# Designing a minibinder against a Coxiella thioesterase

The target is a thioesterase from Coxiella: MKSVFTWESKVRDYELDSQGIVNHATFLNYFEQCRNDYARSMGIDFREYHLAGYDLMIADIQIQYRSPLRAKDEFYVTAQVDAYNEKRILFGQEIKYKADNHSVAKALVSVACVDQKTGRACMPNRLKNRLPAEKYVKHRLMLKL

The starting minibinder is: RTILQAAAEAIKAEQLPPDTEEETRDVTASARRPDGRLRTIYIRLTRHPDGTVTLRVRVVLVN

The two are predicted to dock like this:
């Protein structure tokens, strides 16, 4: 299916440790950049929501690191909405090598929209209206990779 | 300090033993959210026998 949002990049020299490998902490930044760009493509800008009194924040994340990224590797990150309900948006994401599409890492990222006044999770209609309607569910979302 | 920064710090502190059996490390940390509230973060890192690593980050959203 061609509906999966994709962000392409390559390893920068400054991301490498002394062994020539990208630290797993950096992968969080790759996932985040792709997720932010994907959200913007749906009309959801996290900073605009913050200025409007809502914080879109990670509530739960599970990542499986499968293969390393090394100097000069080209890769891409995918993002899609797997499901959402009245409290959470669940993103499915993956990093793959551009050369052979082999999986580098896979993630499930649960995001909450938190009303700054109450500190509680909510799903404002303007946010709900930007999400794919067919992914709405009424049950709790479980992160299982 | 953000949630991703707390997770990154936990990952960078990880000492991955080469050629060892499964190992799990748990870290409890705090992060300041954009709304100014401090939130407790539970971070778990697991190295599996096949060499893959799993990270779980859970944020307490209920006061």
């Amino acid at each position: 299916m061609k509906s999966v949002f994709t962000w392409e990049s390559k390893v920068r020299d400054y991301e490498l440790d002394s062994q020539g490998i990208v630290n797993h902490a950096t992968f969080l930044n790759y996932f985040e950049q792709c997720r932010n760009d994907y959200a913007r493509s749906m009309g959801i800008d996290f900073r605009e929501y913050h200025l409007a009194g809502y914080d879109l924040m990670i509530a739960d994340i599970q990542i499986q690191y499968r293969s390393p990224l090394r100097a000069k590797d080209e890769f891409y990150v995918t993002a899609q909405v797997d499901a959402y309900n009245e409290k959470r948006i669940l993103f499915g994401q993956e990093i793959k090598y551009k050369a052979d599409n082999h999986s580098v890492a896979k993630a499930l990222v649960s995001v909450a929209c938190v009303d700054q006044k109450t500190g509680r999770a909510c799903m404002p209609n303007r946010l709900k209206n930007r999400l794919p309607a067919e992914k709405y569910v009424k049950h709790r979302l479980m992160l299982k990779l | 300090r953000t949630i991703l920064q707390a997770a990154a710090e936990a990952i960078k502190a990880e000492q991955l033993p080469p050629d060892t059996e499964e190992e799990t490390r748990d870290v409890t940390a705090s992060a300041r959210r954009p709304d100014g509230r401090l939130r407790t973060i539970y971070i778990r890192l697991t190295r599996h026998p096949d060499g893959t690593v799993t990270l779980r980050v859970r944020v307490v959203l209920v006061n």

All structures and effects on binding here are computed, so treat them as plausible predictions rather than measurements.

## The binder helix

What does Leu4Tyr/Ala7Ile, in the binder's helix, do to the starting design? It is predicted to stabilize the complex greatly, and this variant becomes the template, the design on which further substitutions are made. Ile7 rests against target Leu28, which alanine hardly reached. Tyr4 keeps leucine's contacts with target Leu28, Glu32 and Ile58 and adds a hydrogen bond to Glu32. Better cover for the hydrophobic Leu28 is a plausible cause, though either substitution could be responsible.

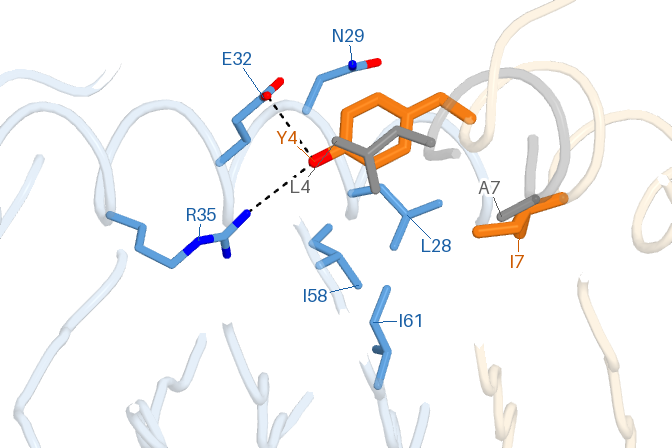
Leu4Tyr/Ala7Ile is shown near target Leu28, Glu32 and Ile58, with old side chains gray, new ones orange and target residues blue. Here and below, any dashes link polar atoms that lie close in one sampled model; the text goes by what most predictions agree on, which may be fewer bonds.

## The paired strands and their surroundings

How does the template respond to Arg33Val/Asp35Thr/Arg39Lys/Leu55Val, spread over its three strands and a loop? The result is a predicted loss, so the template stays. In the third strand, binder Leu55 pairs its backbone with target Ile63 and lays its side chain against Ile63 and Tyr65. The shorter valine keeps the pairing but loses the packing on Ile63, which may explain part of the loss.

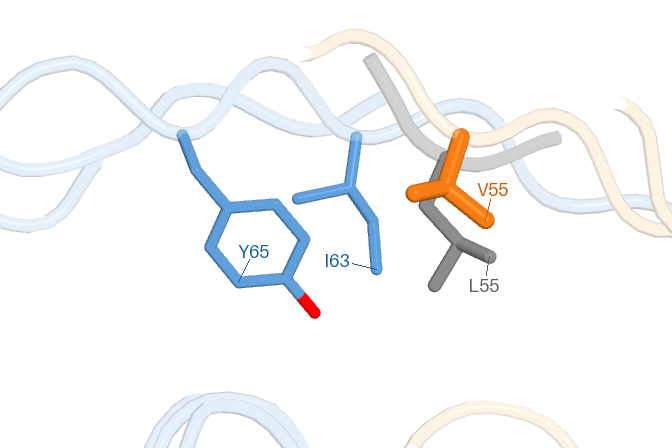
Leu55Val is shown beside target Ile63 and Tyr65.

What about Ile11Leu/Arg33Phe/Thr52Phe/Leu55Ile, in the helix and the first and third strands? The predicted effect is negative, and none is kept. Binder positions 11, 33 and 55 retain their partners, while Phe52 lies against target Gln64 and Arg66, which threonine only grazed. The contacts do not explain this outcome.

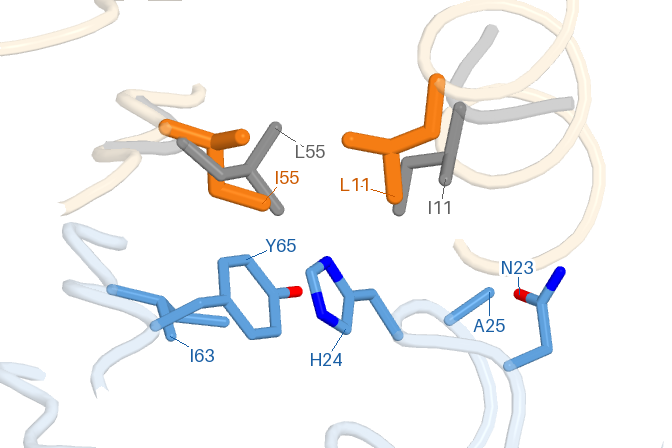
Leu55Ile and Ile11Leu appear with target His24, Ala25, Ile63 and Tyr65.

What follows from Arg33Gly/Arg56Gln, in the first and third strands? It brings a predicted gain and becomes the template. Gly33 gives up most of the contact with target Met57, and Gln56 loses arginine's salt bridge to target Asp60. Elsewhere, binder Ile11, Lys12 and Arg37 now meet target Leu28, Ala25 and Gly119, respectively. The binder may settle better overall, but the changed side chains offer no direct explanation.

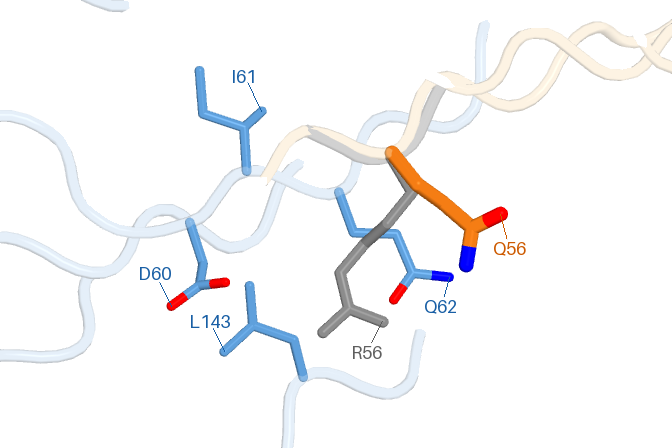
Arg56Gln is shown with target Asp60, Ile61 and Gln62.

How does Asp35Pro/Arg58Lys, in a loop and the third strand, fare? It is predicted to destabilize the complex and is set aside. Lys58 forms a salt bridge with target Asp60, but binder Pro34, beside the new proline, comes away from target Asp55 and Met57. Two consecutive prolines may restrict the loop at a cost the salt bridge cannot repay.

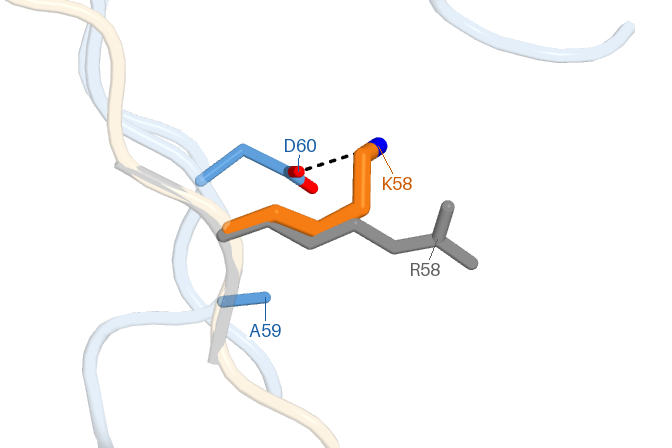
Arg58Lys appears beside target Ala59 and Asp60.

## Where helix and strand meet the target

What happens with Tyr4Leu/Ile11Val, both in the helix? The predicted effect is positive, and both enter the template. Leu4 contacts target Leu28, Glu32 and Ile58 as tyrosine did, without the hydrogen bond that tyrosine was by now making to target Arg35. Val11 stays on target His24 and Ala25 but no longer reaches Leu28. A hydrogen bond from position 4 thus seems dispensable, which hints, without proof, that Ile7 drove the gain from Leu4Tyr/Ala7Ile.

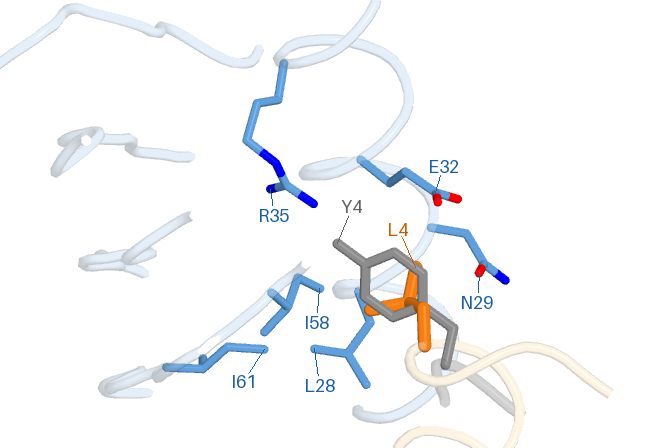
Tyr4Leu is shown among target Leu28, Glu32, Arg35 and Ile58.

Where does Leu4Asn/Val53Trp, in the helix and third strand, lead? It gives a predicted loss, leaving the template unchanged. Asn4 hydrogen-bonds to target Glu32 but abandons leucine's packing on Leu28, Glu32 and Ile58. Trp53 keeps valine's contacts with target His24 and Tyr65. The lost hydrophobic cover at position 4 is the likelier cause, although tryptophan's bulk may contribute.

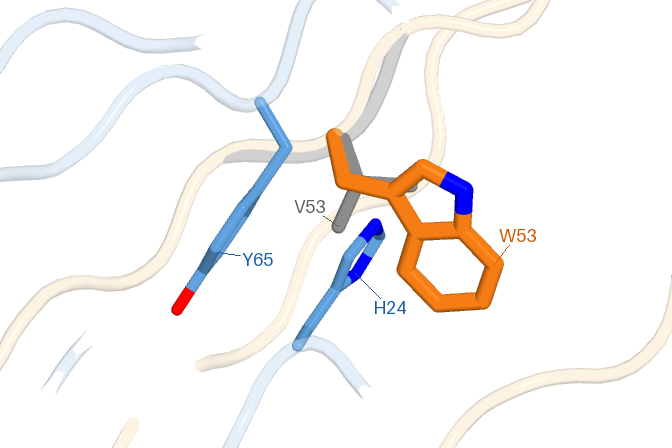
Val53Trp appears with target His24 and Tyr65.

What is the effect of Ile3Arg/Arg58Tyr, also in the helix and third strand? This pair is predicted to destabilize the complex severely and is dropped. Arg3 still touches target Met57 and adds a hydrogen bond to the backbone of Ile58, while Tyr58 makes little contact. However, binder Arg39 loses target Met57, and binder Val59 loses target Ile58. A long, charged side chain may disturb packing around this hydrophobic patch.

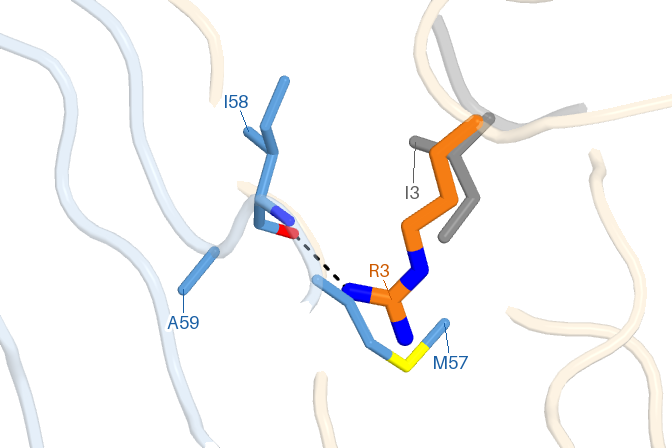
Ile3Arg is shown near target Met57, Ile58 and Ala59.

How does the complex take Ile7Tyr/Leu55Trp, which puts aromatic rings on both helix and third strand? The predicted loss is large, and the template stands. In the template, Ile7 sits against target Leu28 and Leu55 against target Ile63. The variant cannot be placed reliably on the target, so its contacts are unknown. The rings may be too big for the available space.

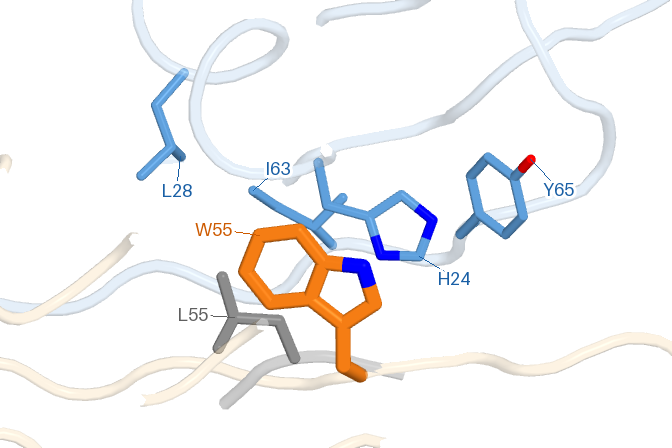
Leu55Trp appears with target His24, Leu28, Ile63 and Tyr65.

And Asp35Thr/Leu55Met, which combines a loop change with a flexible side chain on the third strand? Its predicted effect is negative, so neither is carried forward. Met55 keeps target Ile63 and reaches Leu28, and Thr35 meets target Gln116. Meanwhile binder Leu4 slips off target Ile58, and binder Pro34 off target Met57. The new contacts may be worth less than those lost.

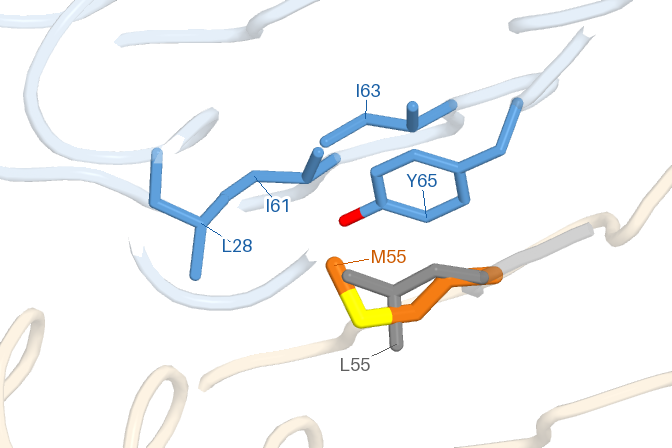
Leu55Met is shown among target Leu28, Ile61, Ile63 and Tyr65.

## The rim of the interface

What comes of Gln15Phe/Arg39Met, in the loop after the helix and the second strand? The variant is predicted to destabilize the complex and is not kept. Phe15 finds no lasting partner, whereas glutamine brushed target Asn23, and Met39 contacts target Met57 just as arginine did. Binder Leu4 and Pro34 again lose target Ile58 and Met57, respectively, which may account for the result.

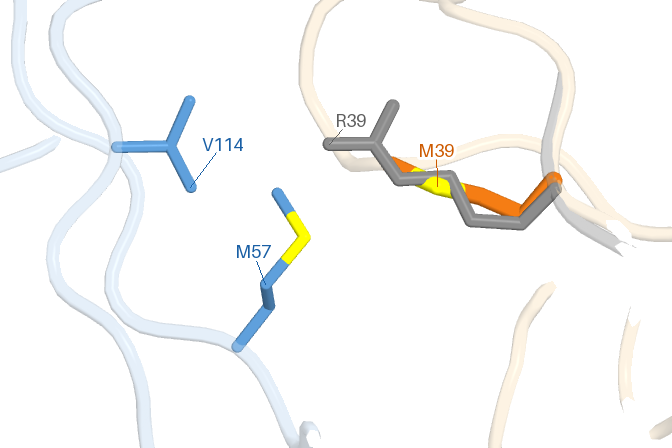
Arg39Met appears beside target Met57 and Val114.

What does Glu14Asn/Asp19Gly/Ser30Arg/Gln56Arg do, scattered across helix, loop and strands? It yields a predicted gain, and all four join the template. Arg56 lies along target Gln62, which glutamine only skimmed, and binder Gln15 gains a hydrogen bond to target Asn23. Positions 14, 19 and 30 have no persistent target contact before or after. They might act through the binder's shape or its more positive charge, but the four effects cannot be separated.

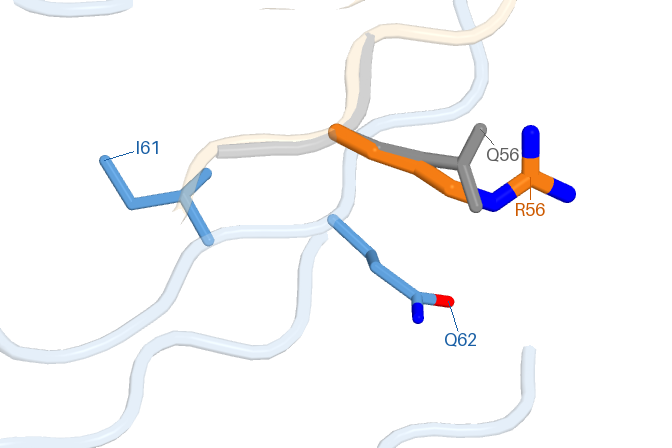
Gln56Arg is shown with target Ile61 and Gln62.

## The third strand and its flanks

How does Arg37His/Leu55Pro, in the second and third strands, compare with the template? Its predicted effect is strongly negative, and it is discarded. His37 loses a faint contact with target Gly119. Pro55 retains a backbone hydrogen bond with target Ile63, but proline has no amide hydrogen to donate and generally suits strands poorly. A distorted strand could explain why binder Val11 and Val53 both leave target His24.

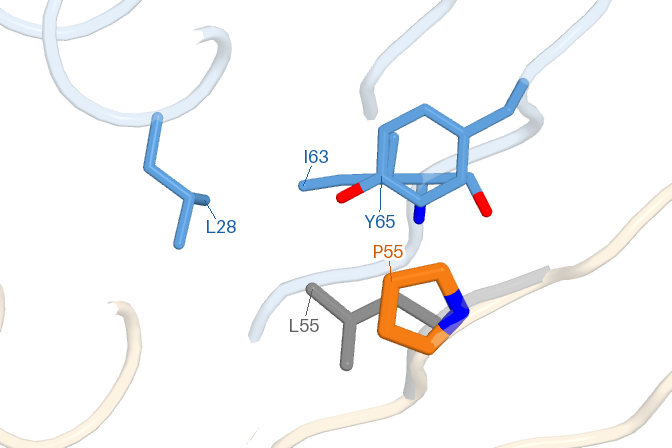
Leu55Pro appears with target Leu28, Ile63 and Tyr65.

What about Ile3Met/Thr52Ile, in the helix and third strand? Predicted stability is about the same, and the template is retained. Met3 takes over isoleucine's contact with target Met57, and Ile52 sits more firmly on target Gln64 than threonine did. Binder Leu4 loses target Ile58 and binder Ile7 loses target Leu28, so gains and losses may cancel.

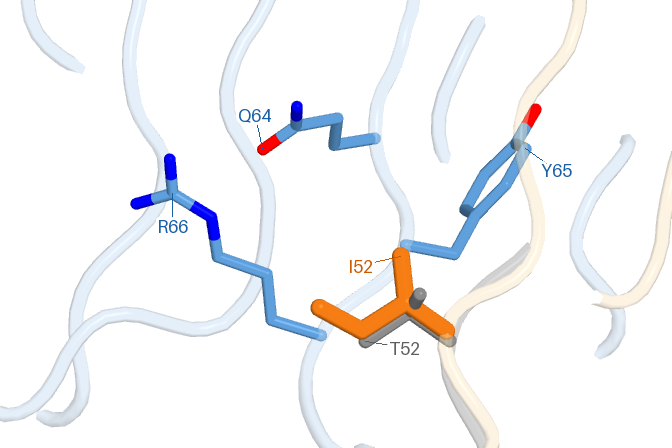
Thr52Ile is shown near target Gln64, Tyr65 and Arg66.

How does Gln15Tyr/Arg56Gln, in the loop after the helix and the third strand, turn out? The predicted effect is neutral, so the template stays. Tyr15 remains against target His24 but lacks glutamine's hydrogen bonds to Asn23 and the His24 backbone. Gln56 trades target Gln62 for Lys144 and Leu145, while binder Arg58 gains a salt bridge to target Asp60. One set of polar contacts seems to compensate for another.

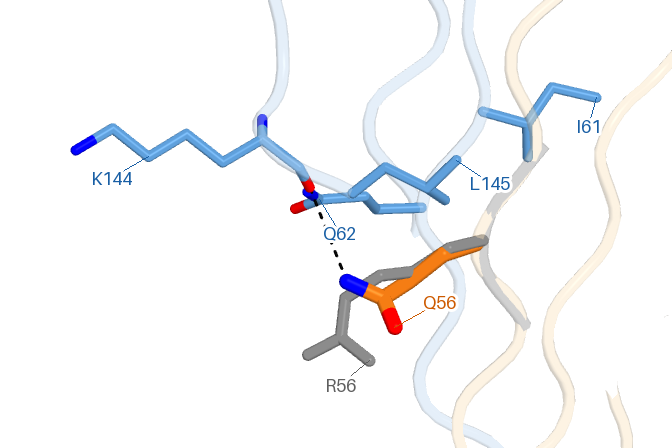
Arg56Gln appears with target Gln62, Lys144 and Leu145.

What results from Leu4Arg/Pro34Asp/Asp35Ala/Leu55Phe, spanning helix, loop and third strand? It is predicted to destabilize the complex greatly and is not adopted. Arg4 makes polar contacts with target Asn29 and Glu32 but leaves Leu28 and Ile58. Asp34 gives up proline's packing on target Asp55 and Met57 and brings a like charge near Asp55. Phe55 reaches target Leu28 while binder Ile7 loses it. Lost packing, repulsion and crowding could all contribute.

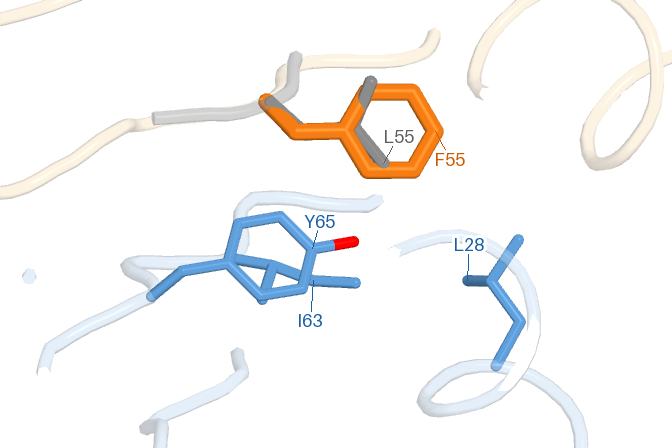
Leu55Phe is shown beside target Leu28, Ile63 and Tyr65.

## The whole interface

The best design overall is the template produced by Glu14Asn/Asp19Gly/Ser30Arg/Gln56Arg: RTILQAIAEAVKANQLPPGTEEETRDVTARARGPDGRLRTIYIRLTRHPDGTVTLRVRVVLVN

It differs from the start by Ala7Ile/Ile11Val/Glu14Asn/Asp19Gly/Ser30Arg/Arg33Gly. Its interface is modelled with confidence, and the predicted gain over the start is large.

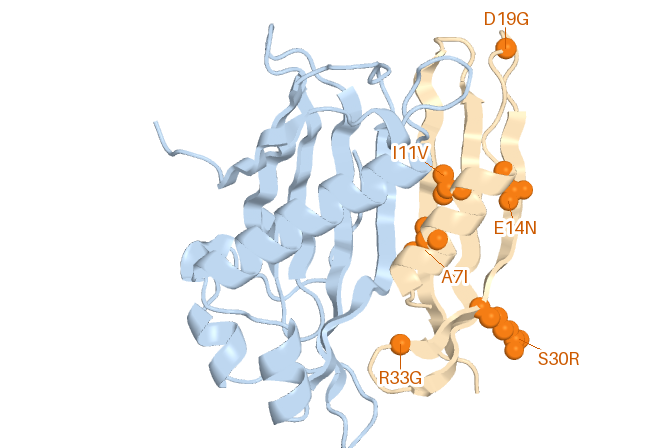
The final complex is shown with the target pale blue, the binder pale orange and side chains that differ from the start as orange spheres.

The predictions favor a binder that pairs a strand with the target and packs a helix alongside it. Binder Val53, Leu55, Val57 and Val59 make backbone hydrogen bonds with target Tyr65, Ile63, Ile61 and Ala59, respectively. Leucine looks best at position 55: variants carrying valine, isoleucine or methionine show predicted losses, and those with phenylalanine, tryptophan or proline large ones, though each includes other substitutions.

On the helix, the predictions favor aliphatic side chains: Ile3 on target Met57, Leu4 on target Leu28 and Ile58, Ile7 on target Leu28, and Val11 on target His24 and Ala25. At the rim, the favored design has Pro34 and Arg39 against target Met57 and a polar Gln15 bonded to target Asn23 and His24, while binder position 56 accepts arginine or glutamine.

The predictions argue against arginine at binder positions 3 and 4, a small polar residue at 4, large rings at both 7 and 55, proline in the paired strand, and an acidic residue at 34, close to target Asp55. An added hydrogen bond or salt bridge is generally not predicted to make up for lost hydrophobic packing on this target.